Designing a nanobody against a CGNR zinc finger protein

A tryptophan in a loop marks the binding site on this zinc finger CGNR domain-containing protein from Streptosporangiales. It shares the site with a run of acidic residues and a leucine on a helix. All structures and binding outcomes described here come from computation, not from measurement.

Target sequence: MSSSAELIRDFVNTYDVESDTDELASPADLALWLRERDLIGPRDRATDDDLHTAHVLRAALRAALRREGGDFPTLLLQVSTRTDGAPELVPSRSGVPGGLARIAAATIGAGWDRLKVCAEGTCQWAFIDSSKNRSRSWCSMRLCGNRTKTRAYRARKRGSRRLQVSNTDTV

Starting nanobody: QVQLVESGGGLVQPGGRLRLSCAASGFTFRIKFMQWYRQSPGTERELVAAISIGSGRTDYGDSVKGRFTISRDNAKTTVYLEMNSLKPEDTATYYCSAMTYGDEYWGRGTQVTVSS

Here is the predicted structure of the unmutated complex.
Amino acid sequence: MSSSAELIRDFVNTYDVESDTDELASPADLALWLRERDLIGPRDRATDDDLHTAHVLRAALRAALRREGGDFPTLLLQVSTRTDGAPELVPSRSGVPGGLARIAAATIGAGWDRLKVCAEGTCQWAFIDSSKNRSRSWCSMRLCGNRTKTRAYRARKRGSRRLQVSNTDTV
Amino acid sequence: QVQLVESGGGLVQPGGRLRLSCAASGFTFRIKFMQWYRQSPGTERELVAAISIGSGRTDYGDSVKGRFTISRDNAKTTVYLEMNSLKPEDTATYYCSAMTYGDEYWGRGTQVTVSS
């Protein structure tokens, strides 16, 4: 089982902003992705509404990781008692809605504060910043860090304001 | 089973050329980046070249820029490193890596030796 941060990272990265490609292109794609991670049962199927909810959840998570807030879909959780007696949040619904609720609940788990998206606006790939001071800003320094710095240098050389490293090139 | 297999290494004279290949297989998820690293004995591993699989965007280490070219063949899930004007300083084990969602995978490496 992946960690909470890894689950969110992997879910967000099902869409690649740079190439505009989406691994969750159909309800069947979504169901397969969730099943491979034991988030739904082997016979659970996804609907078109489930796919829409997954896309909205993914976009909201990406926005939240950019510290821009997210417009989250409604996903229902309830408190239950674990076998060791401690409380936990579990999905209120079975199937795909439950699987998506489990992804949303992972935001409460360990590692959220180290989960980031690449500061290069044309990239936005999610990664876990394991650096000592949480100072990593790009998924790859060579492919993304240098690109951002080169744009900032050229903008300053022309007297332009500094480059914006937000998601103004929106998905 | 996820696998990266490098090939094309060997012994070459200074000024020579080599072409390295890295074939990826067994990936059920999309690969975001593929990269070439190299390491000489007694040194740290050095990034040589990188390519974004989706966009084709590339970058290079300063010591190889202008001499090496990374390219991709997405149909074969393979990247190449064309190495021209080779120098004795390019002698190293060259490793291929691939990044998927955020997990990095490595090949076993291929030896390049540039020597008179």
């Amino acid at each position: 089982m992946s960690s909470s941060a890894e689950l969110i990272r992997d879910f967000v990265n099902t869409y690649d902003v740079e190439s505009d490609t989406d691994e969750l292109a159909s309800p069947a794609d979504l169901a397969l992705w969730l099943r491979e991670r034991d988030l739904i049962g082997p016979r659970d199927r996804a609907t078109d509404d489930d796919l829409h909810t997954a896309h909205v959840l993914r976009a909201a998570l990406r926005a939240a990781l950019r510290r821009e807030g997210g417009d989250f879909p409604t996903l229902l959780l309830q408190v239950s008692t674990r076998t060791d007696g401690a409380p936990e949040l579990v999905p209120s619904r079975s199937g795909v809605p439950g699987g998506l609720a489990r992804i949303a609940a992972a935001t409460i788990g360990a590692g959220w504060d180290r989960l980031k998206v690449c500061a290069e606006g044309t990239c936005q790939w999610a990664f876990i910043d394991s650096s000592k001071n949480r100072s990593r800003s790009w998924c790859s320094m060579r492919l993304c860090g240098n690109r951002t710095k080169t744009r900032a240098y050229r903008a300053r050389k022309r007297g332009s304001r500094r480059l914006q490293v937000s998601n103004t090139d929106t998905v | 089973q996820v696998q990266l297999v490098e090939s094309g290494g060997g012994l070459v004279q200074p000024g020579g050329r080599l072409r390295l290949s890295c074939a990826a297989s067994g990936f059920t998820f999309r690969i975001k980046f593929m990269q070439w690293y190299r390491q000489s004995p007694g040194t740290e591993r050095e990034l040589v070249a990188a390519i974004s699989i989706g966009s084709g965007r590339t970058d290079y280490g300063d010591s190889v820029k202008g001499r090496f070219t990374i390219s991709r063949d997405n149909a074969k899930t393979t990247v190449y490193l064309e190495m021209n004007s080779l120098k004795p300083e390019d002698t190293a084990t060259y490793y291929c890596s691939a990044m998927t969602y955020g997990d990095e995978y490595w090949g076993r490496g291929t030896q390049v030796t540039v020597s008179s």

Residues are numbered sequentially along each chain, not by an antibody scheme. Each mutant is compared with the parent, the best design so far, which stays the same until a mutant improves on it.

What happens when binder lysine 32 goes to leucine in CDR1, isoleucine 51 to tyrosine and serine 52 to arginine in CDR2, and glycine 102 to tryptophan in CDR3?

Result: The mutant is predicted to bind far more weakly, with no reliable placement on the target. In the parent, Lys32 forms salt bridges with target Asp16 and Glu18, and Ser52 hydrogen bonds to Glu18. Leucine cannot pair with these acids, though any of the mutations could be responsible.

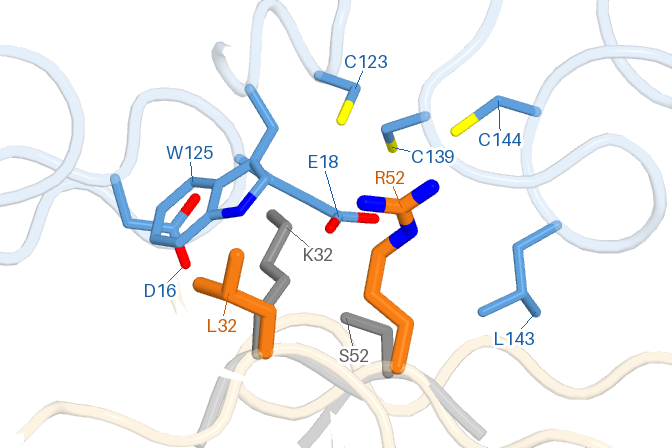
Serine 52 to arginine and lysine 32 to leucine are overlaid on the parent's pose, with old side chains gray, new ones orange, and target residues including Asp16 and Glu18 blue. The close-ups each come from a single predicted structure, whose polar contacts are dashed; a bond that most other predictions lack is treated as absent in the text.

How does the binder fare with aspartate 59 to lysine in CDR2 and glycine 102 to leucine?

Result: Predicted binding is far weaker, and the pose is uncertain. The parent's Asp59 rests against target Arg142 and hydrogen bonds to Asn146, while its Gly102 grazes target Arg9. Lysine may be repelled by Arg142, or leucine may not fit where glycine does.

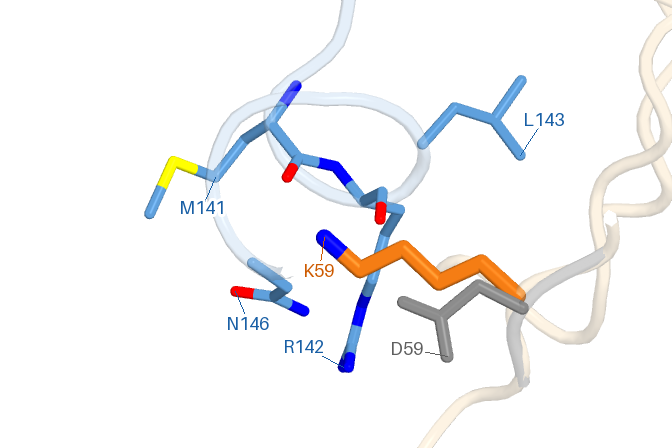
Aspartate 59 to lysine is overlaid on the parent's pose near target Arg142 and Asn146.

What follows from glycine 54 to asparagine and serine 55 to arginine, both in CDR2?

Result: This mutant is expected to bind far more weakly and finds no convincing pose. Binder Gly54 only brushes target Ser19, whereas binder Ser55 hydrogen bonds to target Glu18. Arginine complements that acid in charge but may be too large here.

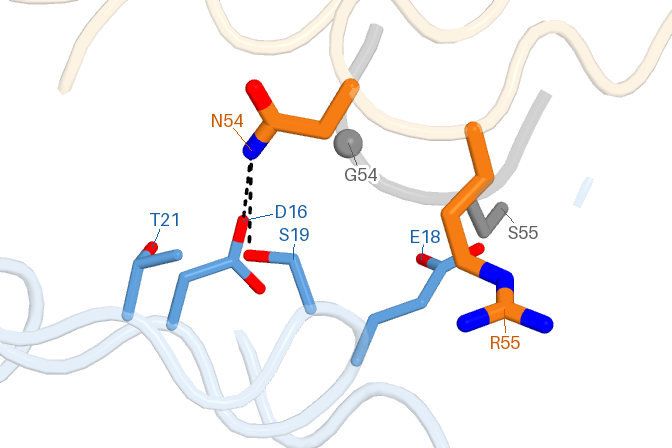
Glycine 54 to asparagine and serine 55 to arginine appear with target Asp16, Glu18, Ser19 and Thr21.

What about phenylalanine 33 to methionine in CDR1, with alanine 50 to phenylalanine, serine 55 to aspartate and aspartate 59 to tyrosine in CDR2?

Result: Modelled binding is far weaker, with no dependable complex. The parent's Phe33 and Ala50 both lie against target Leu143, where an added ring could crowd the fit. Aspartate at binder position 55 would also bring a negative charge beside target Glu18.

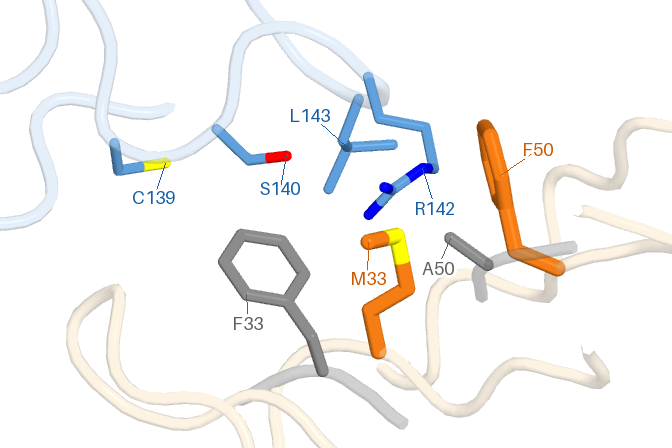
Phenylalanine 33 to methionine and alanine 50 to phenylalanine appear with target Cys139, Ser140, Arg142 and Leu143.

What does isoleucine 51 to alanine do alone?

Result: Predicted binding is about the same, and the parent is kept. Either side chain makes only glancing contact with target Leu143, which suggests that this position adds little to the interface.

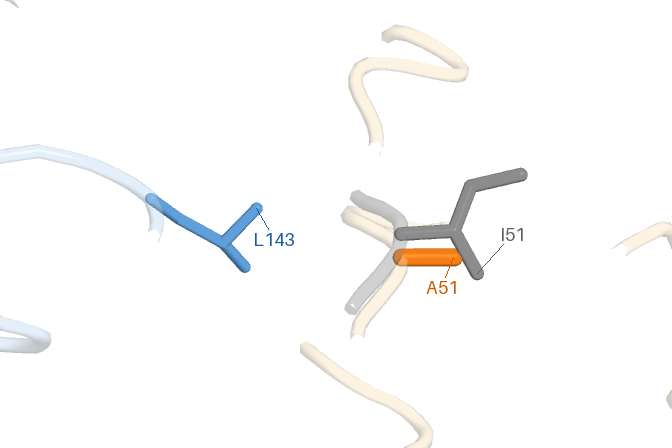
Isoleucine 51 to alanine is shown with target Leu143.

How do phenylalanine 29 to tryptophan, serine 55 to leucine, arginine 57 to tyrosine and threonine 100 to arginine act together across the three CDRs?

Result: The mutant is predicted to bind more weakly. Binder Leu55 and Tyr57 still touch target Glu18, but the serine's side-chain hydrogen bond and the arginine's salt bridge are gone. Binder position 29 also loses its packing against target Arg37, and position 100 its backbone bond to target Trp125. The lost polar pairing plausibly contributes.

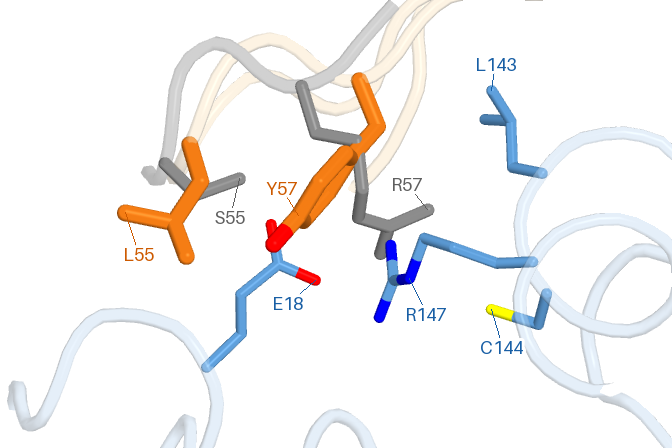
Arginine 57 to tyrosine and serine 55 to leucine appear near target Glu18, Leu143 and Arg147.

What comes of arginine 30 to proline in CDR1, plus serine 52 to asparagine, arginine 57 to proline and threonine 100 to lysine?

Result: Weaker binding is predicted. Binder Asn52 keeps a hydrogen bond to target Glu18, but the prolines give up the arginines' salt bridges to target Asp16 and Glu18. Binder Lys100 finds no lasting partner, so its charge seems no substitute.

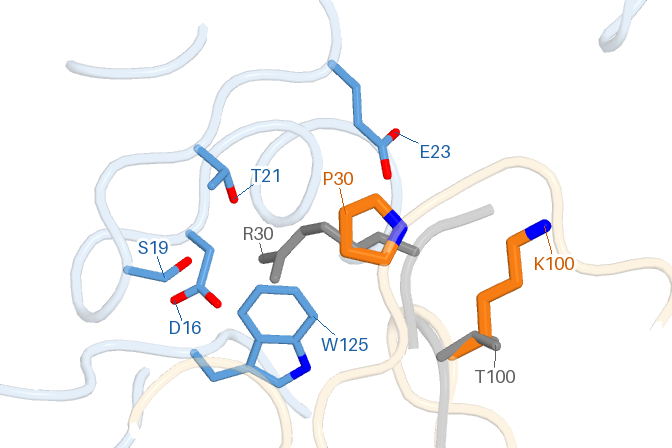
Arginine 30 to proline and threonine 100 to lysine appear with target Asp16, Thr21, Glu23 and Trp125.

What is the effect of threonine 100 to tyrosine by itself?

Result: Computed binding is essentially unchanged, so the parent stays. The threonine's backbone hydrogen bond to target Trp125 disappears, and the tyrosine makes no persistent contact. That bond appears dispensable.

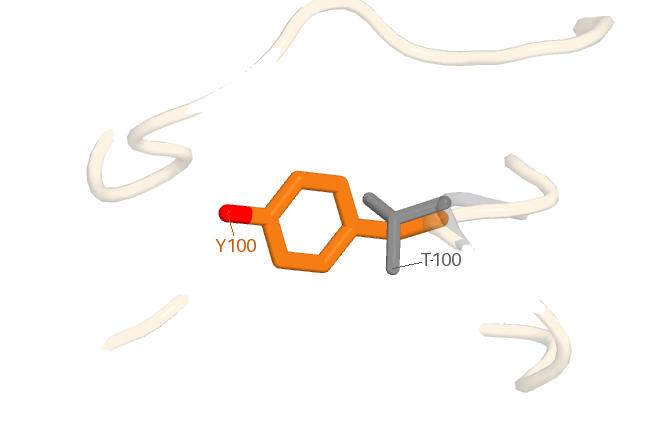
Threonine 100 to tyrosine is shown with no target residue close enough to draw.

How does serine 52 to phenylalanine fare alone?

Result: The mutant is expected to bind more weakly. The ring trades a hydrogen bond to target Glu18 for packing against target Leu143, while binder Asp59 loses its hold on target Arg142 and Asn146. Bulk here may disturb neighbouring contacts.

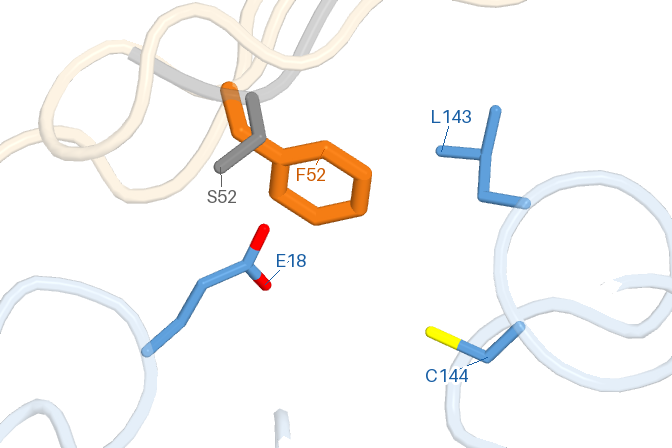
Serine 52 to phenylalanine appears with target Glu18, Leu143 and Cys144.

What happens with tyrosine 101 to histidine in CDR3?

Result: Predicted binding is far weaker. Binder Tyr101 nestles against target Asp10, Asn13, Thr14 and Glu23, hydrogen bonds to Glu23 and Trp33, and makes backbone bonds with Asn13 and Trp125. Histidine manages only packing against target Asp10 and backbone bonds with Arg9 and Asn13. The smaller ring probably cannot fill the space or reach the hydroxyl's partners.

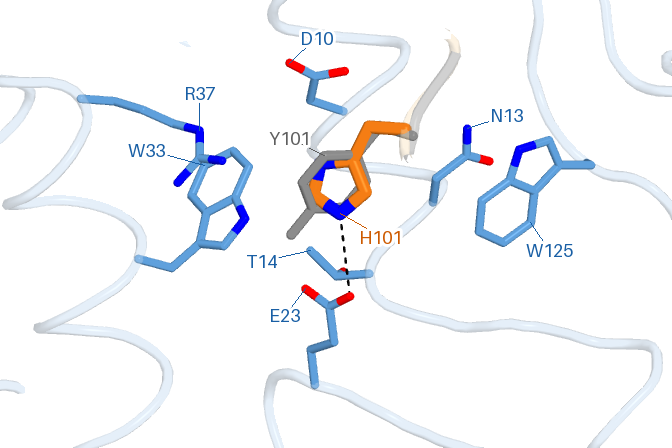
Tyrosine 101 to histidine is shown among target Asp10, Asn13, Glu23, Trp33 and Trp125.

What if arginine 30 to valine accompanies glycine 102 to leucine?

Result: The mutant is predicted to bind far more weakly, without a settled pose. Valine cannot reproduce the arginine's salt bridge to target Asp16 or its hydrogen bond to Thr21. Every mutant replacing binder Gly102 so far has lost its pose, hinting that the loop needs glycine, although that change is never isolated.

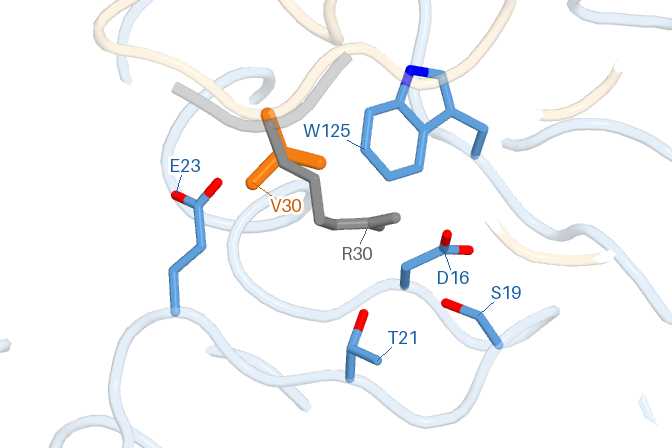
Arginine 30 to valine is overlaid on the parent's pose near target Asp16, Thr21 and Glu23.

How does the binder respond to arginine 30 to asparagine, phenylalanine 33 to leucine, glycine 54 to glutamine and tyrosine 101 to phenylalanine?

Result: Far weaker binding is computed, and no trustworthy pose emerges. Binder Phe101 lacks the hydroxyl needed to bond with target Glu23 and Trp33, and binder Asn30 lacks the charge to pair with target Asp16. Either loss could matter, as could the other mutations.

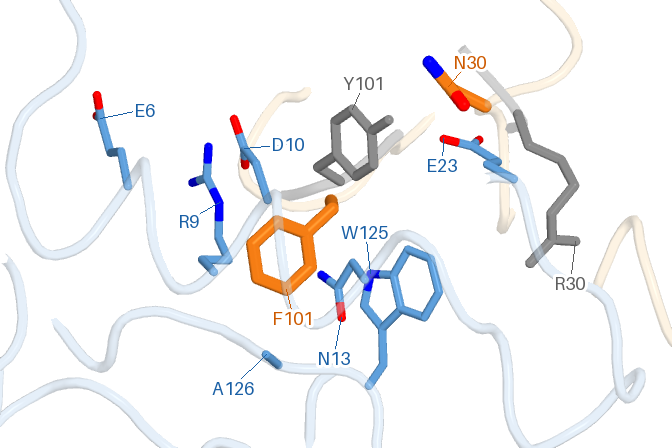
Tyrosine 101 to phenylalanine and arginine 30 to asparagine are overlaid on the parent's pose near target Asp10, Asn13, Glu23 and Trp125.

What do serine 52 to leucine, glycine 54 to serine, serine 55 to glycine and threonine 100 to isoleucine do together?

Result: The mutant is modelled to bind far more weakly and cannot be placed with confidence. The parent's serine hydroxyls facing target Glu18 are removed, and binder position 52 again gains bulk, which may unsettle CDR2.

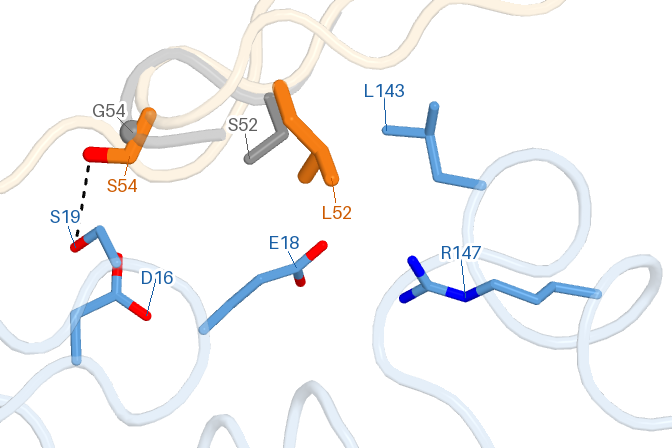
Serine 52 to leucine and glycine 54 to serine appear with target Asp16, Glu18, Ser19 and Leu143.

What does glycine 54 to arginine do alone?

Result: The mutant is predicted to bind more tightly and becomes the parent. Where glycine hardly reaches target Ser19, arginine lies against it and forms a salt bridge with target Asp16, a likely source of the gain. Binder Arg30 exchanges its hydrogen bonds to target Thr21 and Glu23 for a salt bridge with Glu36. Binder Ser52 loses its bond to target Glu18, suggesting that its small size matters more than that bond.

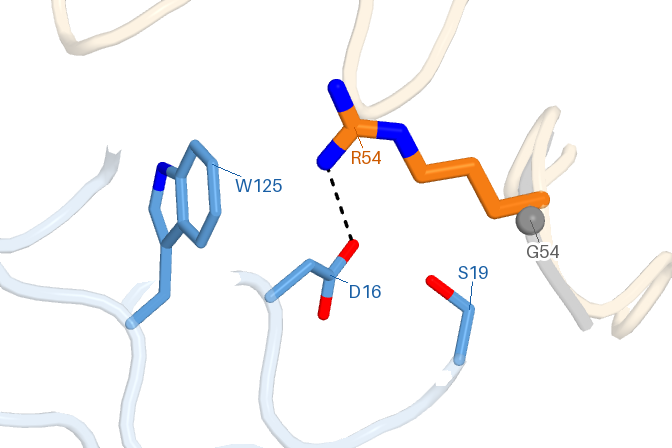
Glycine 54 to arginine appears with target Asp16, Ser19 and Trp125.

What follows from phenylalanine 33 to valine with serine 55 to alanine?

Result: Tighter binding is predicted, and both mutations pass into the new parent. Binder Val33 keeps contact with target Leu143 but not Ser140, and binder Ala55 sits against target Glu18 without a hydrogen bond. Binder Arg54 and Arg57 gain packing against target Thr21 and Leu143, respectively. These contacts do not clearly explain the gain or assign it to either mutation.

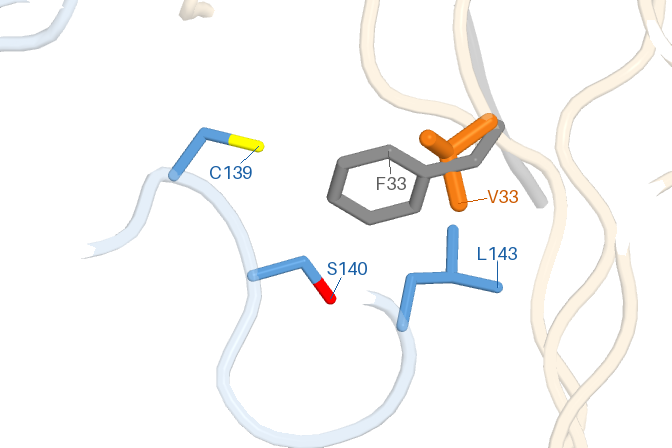
Phenylalanine 33 to valine appears with target Cys139, Ser140 and Leu143.

What happens with valine 33 to phenylalanine, threonine 58 to leucine in CDR2, aspartate 59 to tryptophan and threonine 100 to valine?

Result: This mutant is predicted to bind more tightly and becomes the parent. The pose shifts. Where Asp59 leaned on target Arg142, binder Trp59 spreads over target Leu143, Lys149 and Thr150 and hydrogen bonds to the Leu143 backbone. The restored binder Phe33 meets target Cys139 and Leu143, while binder Leu58 only skims the surface and Val100 has no stable contact. The broad tryptophan ring plausibly helps, but its share is not isolated.

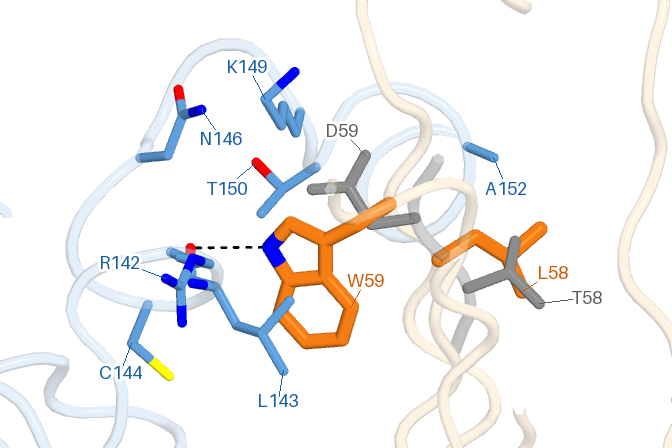
Aspartate 59 to tryptophan and threonine 58 to leucine appear near target Arg142, Leu143, Lys149 and Thr150.

This last parent is the best design overall, predicted to bind far more tightly than the start through a confidently modelled interface. It differs from the start by Arg54, Ala55, Leu58, Trp59 and Val100.

Final nanobody: QVQLVESGGGLVQPGGRLRLSCAASGFTFRIKFMQWYRQSPGTERELVAAISIRAGRLWYGDSVKGRFTISRDNAKTTVYLEMNSLKPEDTATYYCSAMVYGDEYWGRGTQVTVSS

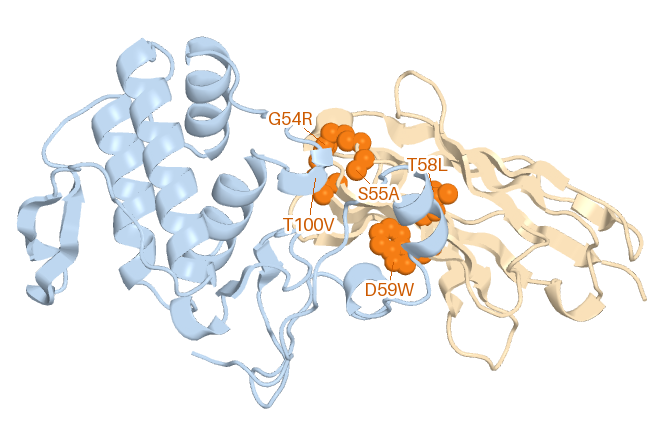
The whole final complex shows the target in pale blue and the binder in pale orange, with side chains that differ from the start as orange spheres.

The predictions favor a binder that meets this target's acids with well-placed positive charges. Binder Lys32, Arg54 and Arg57 cover target Asp16 and Glu18, and binder Arg30 pairs with target Glu23 and Glu36. Around target Leu143 they favor hydrophobic packing, supplied by binder Phe33, Leu47, Ala50 and Trp59. In CDR3 they favor tyrosine at 101, with both its ring and its hydroxyl, while binder Asp103 pairs with target Arg9.

They also favor small side chains at binder positions 52 and 55, whereas positions 51 and 100 tolerate some change. They argue against shrinking Tyr101, adding bulk at position 52 and, on the less certain evidence of combined mutations, replacing Gly102 or removing the positive charges that face the target's acids.